The target is dephospho-CoA kinase from Candidatus Saccharibacteria, and the binder is a 63-residue miniprotein.

Target sequence: MTKAGLAHTPENEQPFREELRSREGKDFVVNRIIKQINDLVAAGQHRIVADGLYTWTEYKTLKRAFPGELSVVAVVAPKHVRHHRLSIRPIRPLTETEANQRDWAEIENLEKGGPIAIADHFIINDGNMESFDAQIEQTLKDIEF

Starting binder, the first parent sequence: SRRRRILLIVSTYPSDEDDEDREEEKERIEEKIRRRNSGRRPRIKIVVPFFFGGGPRWRIIVF

Co-folded model of the target and the binder:
Amino acid sequence: MTKAGLAHTPENEQPFREELRSREGKDFVVNRIIKQINDLVAAGQHRIVADGLYTWTEYKTLKRAFPGELSVVAVVAPKHVRHHRLSIRPIRPLTETEANQRDWAEIENLEKGGPIAIADHFIINDGNMESFDAQIEQTLKDIEF
Amino acid sequence: SRRRRILLIVSTYPSDEDDEDREEEKERIEEKIRRRNSGRRPRIKIVVPFFFGGGPRWRIIVF
């Protein structure tokens, strides 16, 4: 049940890879990340930071693959802080309406809310950088990272 | 003989935009991790999906 029967010419390679991703979806990406983590551990690495995984399905897959070894840290900037920063940034400032639309799309389209809600640790990024740094230090100490 | 530790960082800033605030968050966290690991520069392994076309970029950082 593979696509192995397709001819692998230059004209077919890009659509073939895109079709594979479409058929396997988000499990394809997270499974490759798991393999890379396993390869790093086999090579002797024991402290690994993963960034860019956001969906509920990805979290569940990682948790099952690394029982007892996964810590989830949510870095949370309050809505009013994030929206203010977006409204005054020099390139492509956003209106409040645009910032809200983006927040909703992150939740509805990318399923970003679940891993944040179930995180083991929270770090608040509210603009006080001394407090932010102290929270990072305490979190890393608590995880023994 | 250290136990394995996998840290997943999830931010309320979007991952699919050029966002200086998200990069600042990451840089500050990575600096603290680097200090705890004797100041060694972290090795970052960027996992890019095989298919370009809008998925988030994935990073694996090794200390």

The structures here are modelled and every effect on binding is a prediction drawn from them; none has been measured.

The first step is Arg4Trp, in the loop before the binder's first strand. The predicted effect is neutral, and Arg4 stays. In the parent sequence, Arg4 lies against the target's Val41 and Glu69 and forms a salt bridge with Glu69. Tryptophan keeps both neighbors and adds the target's His46 and Phe66, but it cannot keep the salt bridge. Wider aromatic contact and a lost charge pair may roughly cancel.

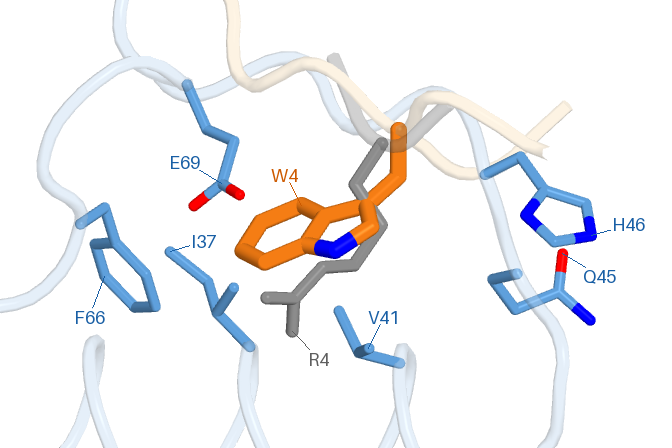
Binder replacement Arg4Trp, with the old side chain in gray, the new one in orange and target residues including Val41, Phe66 and Glu69 in blue. Dashes in these pictures mark polar contacts in a single prediction; some don't hold up in repeat predictions, and the text doesn't count them.

The next step is Phe51Trp, in the binder's second strand. No clear change is predicted, so the parent sequence keeps Phe51. Phenylalanine rests against the target's Arg21, while the larger tryptophan finds no lasting target contact. Losing that one neighbor seems to cost little, which suggests that this side chain contributes little to binding.

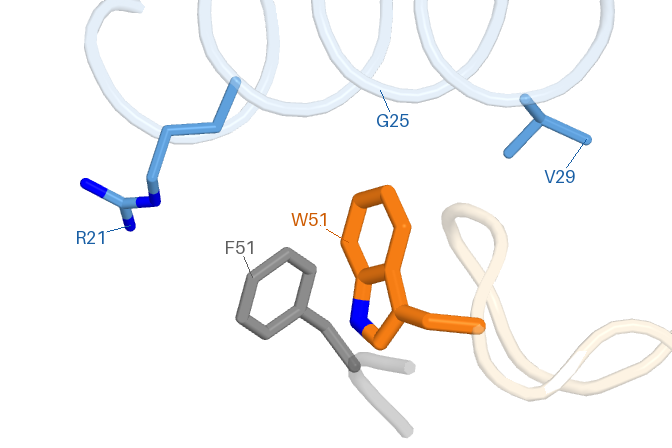
Binder replacement Phe51Trp near the target's Arg21, Gly25 and Val29, with the old binder laid onto the new pose.

Arg36Asp follows, late in the binder's first helix. It is expected neither to help nor to hurt, and Arg36 is retained. Arginine lies along the target's Leu140; the shorter aspartate hardly reaches it. Elsewhere, the binder's Asp19 gains a salt bridge with the target's Arg89. The contact lost at position 36 is probably too small to matter much, though the new salt bridge could also be hiding a small cost.

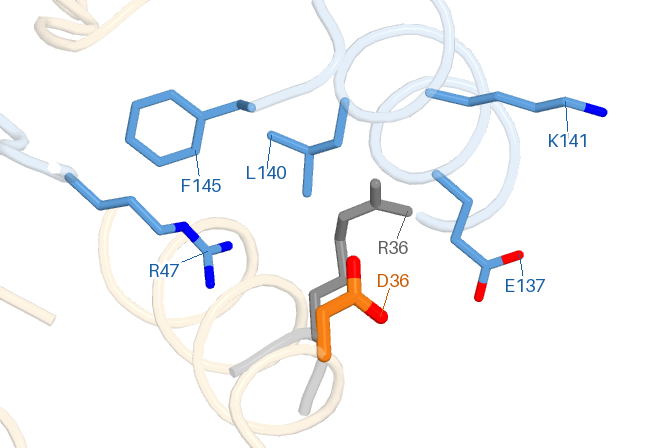
Binder replacement Arg36Asp beside the target's Leu140, Lys141 and Phe145.

Asp21Phe comes at the start of the same helix. The predicted effect is positive, and Phe21 joins the parent sequence. Aspartate touches only the target's Arg85, with no salt bridge seen. Phenylalanine covers Arg85, Leu86 and Arg89. A likely reason is that a broad aromatic ring can lie against both the leucine and the long arginine side chains. The binder's Thr12 and Ser15 also gain contacts, with the target's Arg82 and Lys112.

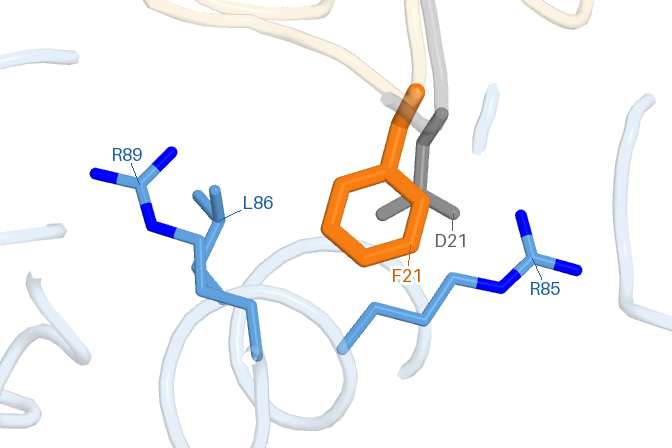
Binder replacement Asp21Phe among the target's Arg85, Leu86 and Arg89.

Four replacements now arrive together: Glu20Pro at the start of the helix, Pro42Val in the loop after it, Lys45Ile in the second strand and Pro56Leu in the third. The set scores above the parent sequence in the prediction, and all four are carried forward. Glu20 gives up a salt bridge with the target's Arg89, and Pro20 makes almost no contact. Val42 gains the target's Arg47 and Phe145. At position 45, lysine touches Leu40, whereas isoleucine meets Ile33 and Ile48 and has backbone hydrogen bonds with Val49 and Asp51. Position 56 has no steady target contact before or after. Isoleucine suits these nonpolar neighbors, but the whole pose shifts, so the gain cannot be assigned to any one change.

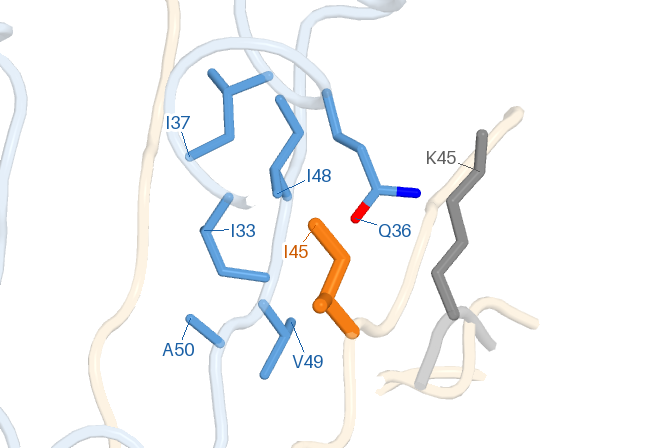
Binder replacement Lys45Ile near the target's Ile33, Ile48 and Val49, with the old binder laid onto the new pose.

The next step pairs Arg57Tyr with Trp58Arg, side by side in the third strand. Together they are expected to help, and both enter the parent sequence. Arg57 has no steady target contact; Tyr57 meets the target's Leu20 and Arg21 and hydrogen-bonds to Arg21. Trp58 rests on Val29 and Tyr54. Arg58 keeps both neighbors and adds a salt bridge with Glu58, hydrogen bonds to Tyr54 and the backbone of Gly52, and backbone pairing with Leu20. The added polar and charged contacts plausibly explain the gain, but the two replacements were not tested apart.

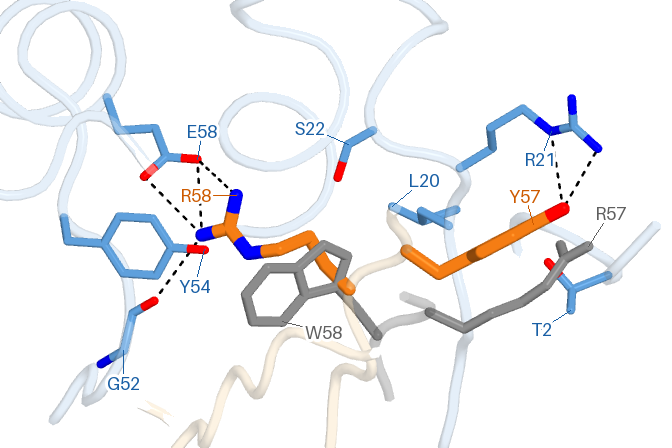
Binder replacements Arg57Tyr and Trp58Arg near the target's Leu20, Arg21, Tyr54 and Glu58.

Val10Pro is placed in the middle of the first strand. A large predicted loss follows, and Val10 stays. Valine touches the target's Tyr54 and Ile116, while its backbone pairs with Val73 and Val75. Proline keeps no steady target contact, and the pose shifts. Proline generally fits poorly into a hydrogen-bonded strand, which is the likely problem here.

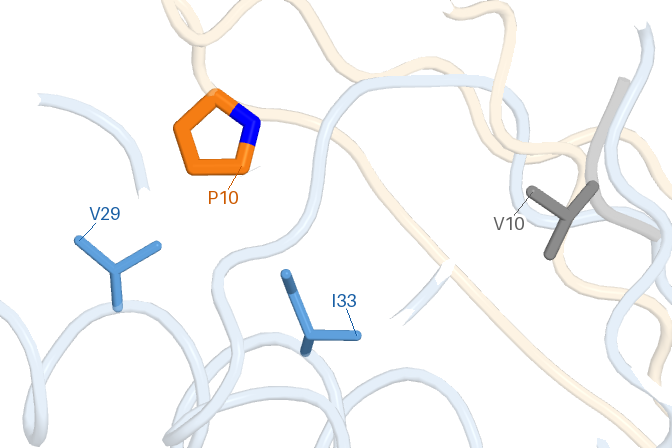
Binder replacement Val10Pro, with the old binder laid onto the new pose and the target's Val29 and Ile33 drawn.

Arg3Gln changes the loop near the binder's start. The computed effect is about nil, and Arg3 remains. The arginine side chain hydrogen-bonds to the backbone of the target's Gly68; glutamine, though also polar, hardly makes contact. This single hydrogen bond at the edge appears to be worth little.

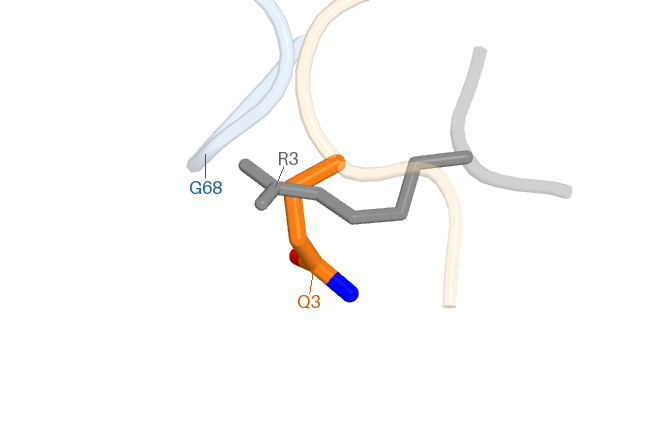
Binder replacement Arg3Gln beside the target's Gly68.

Another group of four follows: Ser1Asn at the binder's start, Leu8Val in the first strand, Asn37Trp at the end of the helix and Arg59Ala in the third strand. The combination scores below the parent sequence in the prediction, and none is kept. Val8 retains its backbone pairing with the target's Ser71 and Val73 but loses side-chain contact with Ala50 and Leu62, gaining Leu70. Trp37 exchanges a hydrogen bond to Arg47 for contact with Arg47 and Phe145. Ala59 loses the salt bridge with Glu19, and position 1 matters little to the contacts either way. The smaller side chains at 8 and 59 may contribute to the loss, but the effects cannot be separated.

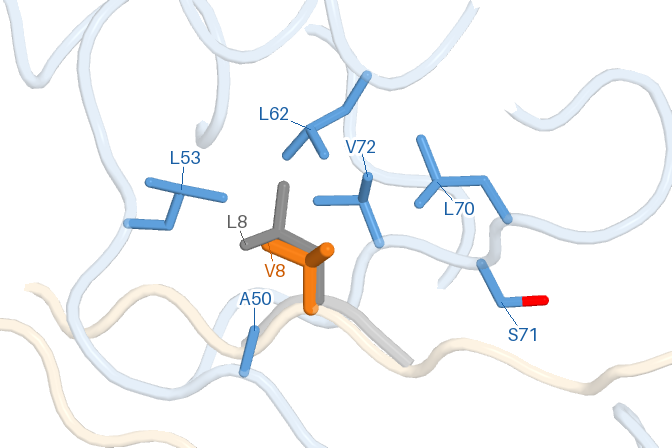
Binder replacement Leu8Val among the target's Ala50, Leu53, Leu62 and Val72.

Lys32Ala sits on the helix face turned toward the target. No real difference is predicted, and Lys32 is kept. Lysine touches the target's Asp133, Ile136 and Glu137 and forms a salt bridge with Asp133; alanine keeps only Ile136. That salt bridge may add little in this setting, perhaps because charges near water already interact well with the solvent.

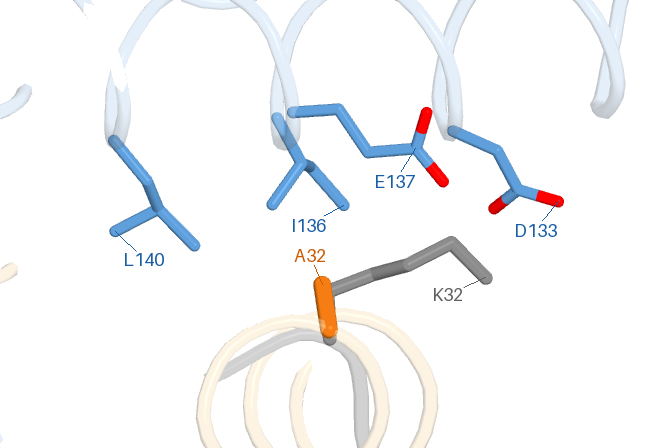
Binder replacement Lys32Ala near the target's Asp133, Ile136 and Glu137.

Tyr13Glu lies in the loop after the first strand. It is predicted to bind about as well as the parent sequence, which keeps Tyr13. Tyrosine lies against the target's Arg82, Arg85 and Leu86. Glutamate gives up that packing but forms a salt bridge with Arg85, and the backbone hydrogen bond to Lys112 survives. In this arginine-rich area, an aromatic ring and a negative charge may be comparable solutions.

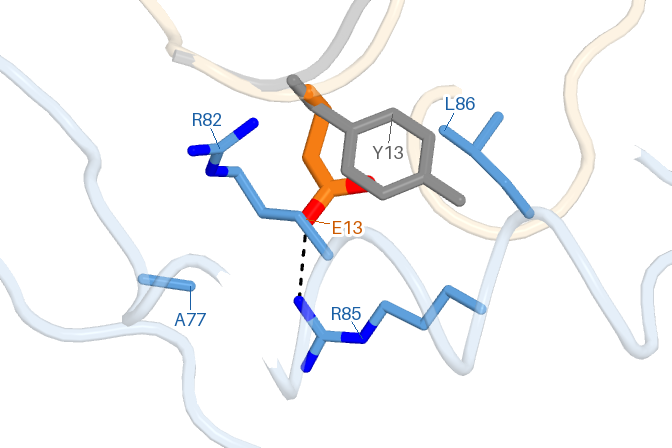
Binder replacement Tyr13Glu near the target's Arg82, Arg85 and Leu86.

The next set is Arg3Ala in the opening loop with Arg22Leu, Glu25Ser and Ile29Pro in the helix. The predicted effect is strongly negative, and the parent sequence is unchanged. Its Arg22 forms a salt bridge with the target's Asp51, Glu25 hydrogen-bonds to Asn125, and Ile29 touches Val75, Phe132 and Ile136. For the changed binder, the model gives no placement that can be trusted, so its contacts cannot be compared. Proline inside a helix is a plausible cause of trouble, but the polar losses are tested alongside it.

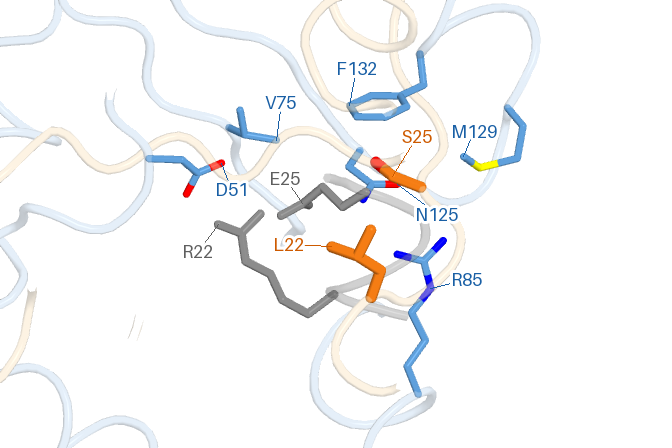
Binder replacements Arg22Leu and Glu25Ser near the target's Asp51, Asn125 and Phe132, with the variant laid onto the earlier design's pose.

Val10Pro returns, this time with Phe50Arg in the second strand. A large loss is predicted, and neither replacement is adopted. Pro10 now touches the target's Val72, Ala74, Pro115 and Ile116, yet it keeps backbone pairing only with Val75 and loses Val73. Arg50 loses phenylalanine's contact with Glu19. Disturbed strand pairing again fits the result, although Phe50Arg could contribute.

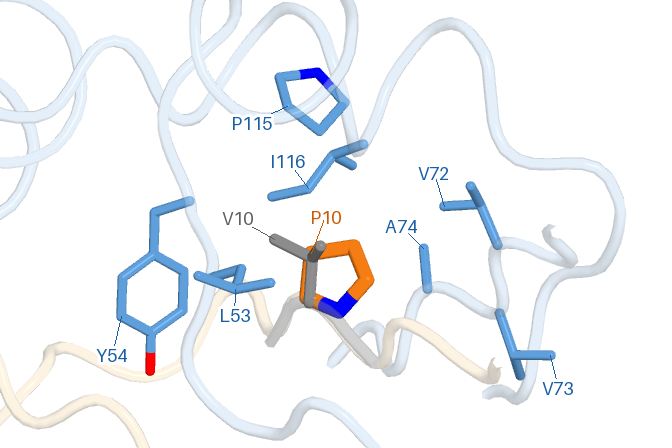
Binder replacement Val10Pro near the target's Tyr54, Val73, Ala74 and Ile116.

Arg59Tyr and Ile61Trp are both in the third strand. The pair is expected to hurt, so Arg59 and Ile61 stay. Tyr59 still touches the target's Glu19 and also meets Arg17, but the salt bridge with Glu19 is gone. Trp61 keeps Arg17 and adds Pro15. Extra aromatic contact does not appear to compensate for the missing charge pair, though the two replacements are not isolated.

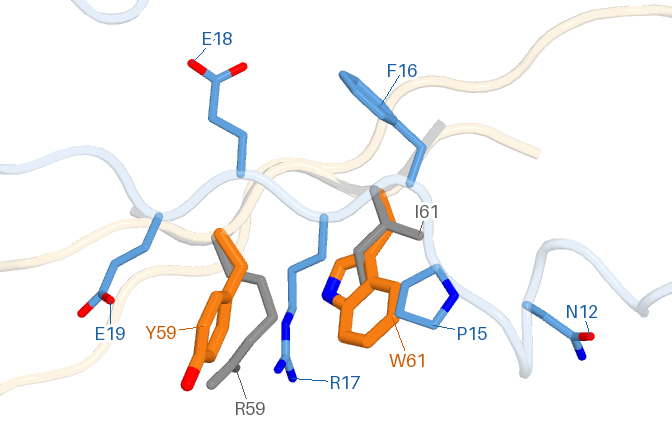
Binder replacements Arg59Tyr and Ile61Trp near the target's Pro15, Arg17 and Glu19.

Pro14Gln changes the loop leading toward the helix. The predicted effect is negative, and Pro14 is retained. Proline sits against the target's Leu86 and Arg102; glutamine leaves both and only grazes Tyr54, Glu106 and Lys112. Losing a compact nonpolar contact with Leu86 is a reasonable explanation.

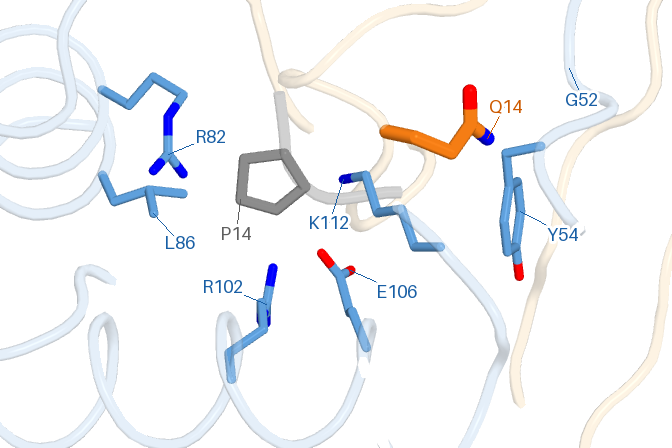
Binder replacement Pro14Gln near the target's Leu86, Arg102, Glu106 and Lys112.

Leu7Phe and Ile9Val alter two positions in the first strand. A loss is predicted, and both original residues stay. Phe7 keeps its backbone pairing with the target's Ile48 and Ala50, exchanging side-chain contact with Ser71 for Leu140. Val9 keeps the pairing with Ala50 but loses Gly52, along with side-chain contact with Val49. The binder's Ser15 also loses hydrogen bonds to Glu106 and Lys112. The larger ring at 7 and the smaller side chain at 9 may both fit less well, but their shares are unknown.

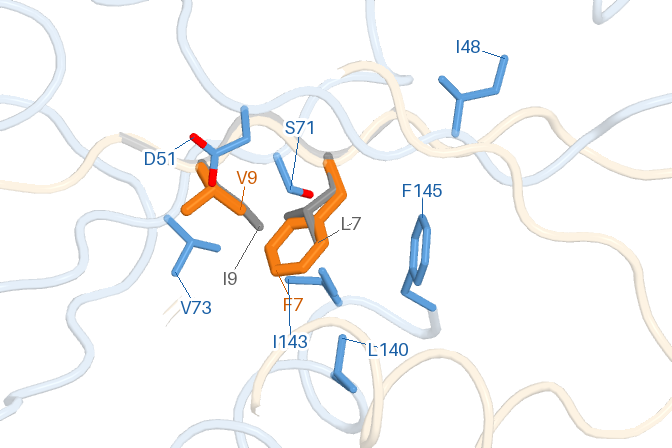
Binder replacements Leu7Phe and Ile9Val near the target's Ile48, Asp51, Val73 and Leu140.

Leu7Phe is tried again with Thr12Ser and Asp16Tyr, in the loop after the first strand, and Arg28Asp in the helix. The modelled loss is large, and nothing is carried forward. Phe7 makes the same contacts as before, and Ser12 keeps most of threonine's. Tyr16, however, loses salt bridges with the target's Arg89, Arg92 and Arg102. Asp28 loses the one with Asp133 and brings a negative charge toward another. These charge changes probably matter, although no single replacement can be blamed.

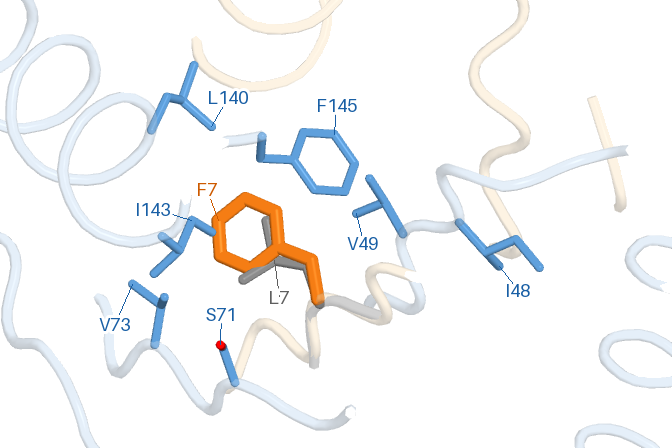
Binder replacement Leu7Phe near the target's Val49, Val73, Leu140 and Phe145.

The next four are Val10Ala in the first strand, Asp19Glu in the loop before the helix, Phe21Val in the helix and Leu56Val in the third strand. The set scores below the parent sequence in the prediction and is not adopted. Ala10 keeps both backbone pairings but loses the target's Tyr54. Glu19 preserves the salt bridge with Arg89. Val21 reaches only Arg85, leaving Ile88 and Arg89, and Val56 loses Leu110 and the backbone pairing with Ser22. Three smaller nonpolar side chains probably cover less surface, but the set does not show which one matters most.

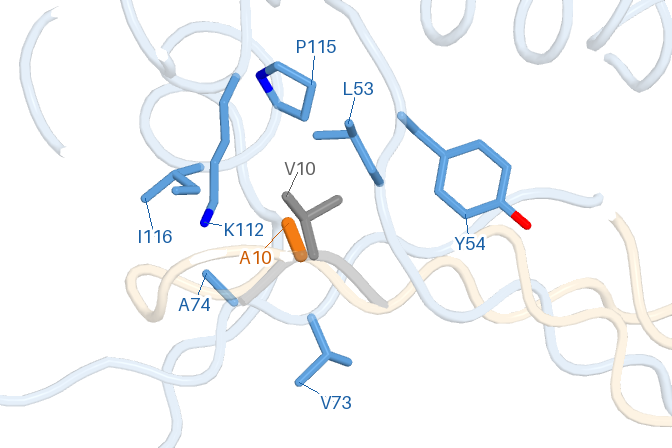
Binder replacement Val10Ala near the target's Tyr54, Val73, Pro115 and Ile116.

The best design overall is therefore the parent sequence carrying Glu20Pro, Asp21Phe, Pro42Val, Lys45Ile, Pro56Leu, Arg57Tyr and Trp58Arg. It is predicted to bind far better than the starting binder.

Best binder: SRRRRILLIVSTYPSDEDDPFREEEKERIEEKIRRRNSGRRVRIIIVVPFFFGGGLYRRIIVF

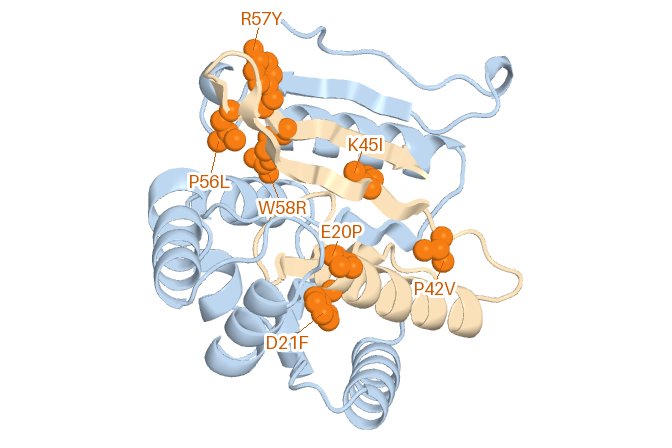
The whole complex, with the target in pale blue, the binder in pale orange and the side chains that differ from the start as orange spheres.

What this target wants, as far as the predictions go, is first a well-formed strand from binder residues 5 to 12, paired with the target's strands around residues 46 to 52 and 69 to 77. The predictions favor valine at 10 and disfavor proline there. Leucine at 7 and 8 and isoleucine at 9 look sensible, but their alternatives were tested only in combinations.

Around the target's Arg85 and Arg89, they favor a broad aromatic side chain at 21. Nearby, proline suits position 14, tyrosine or glutamate serves at 13, and aspartate at 16 is best kept for its salt bridges with the arginines.

On the helix, Arg28 opposite Asp133 and Ile29 against Phe132 and Ile136 appear worth preserving, again with doubt because their replacements came in groups. In the other strands, isoleucine at 45, tyrosine at 57 and arginine at 58 belong to favorable sets, and arginine at 59 is supported by two unfavorable sets that lose its salt bridge with Glu19.

Positions 3, 4, 13, 32, 36 and 51 each tolerate the one single replacement tried, so they offer room for other design needs. The main things to avoid are proline within the paired strand, probably proline inside the helix, and changes that discard a salt bridge near the center or shrink a well-packed nonpolar side chain. A new contact is not enough by itself: its value depends on what is given up to make it.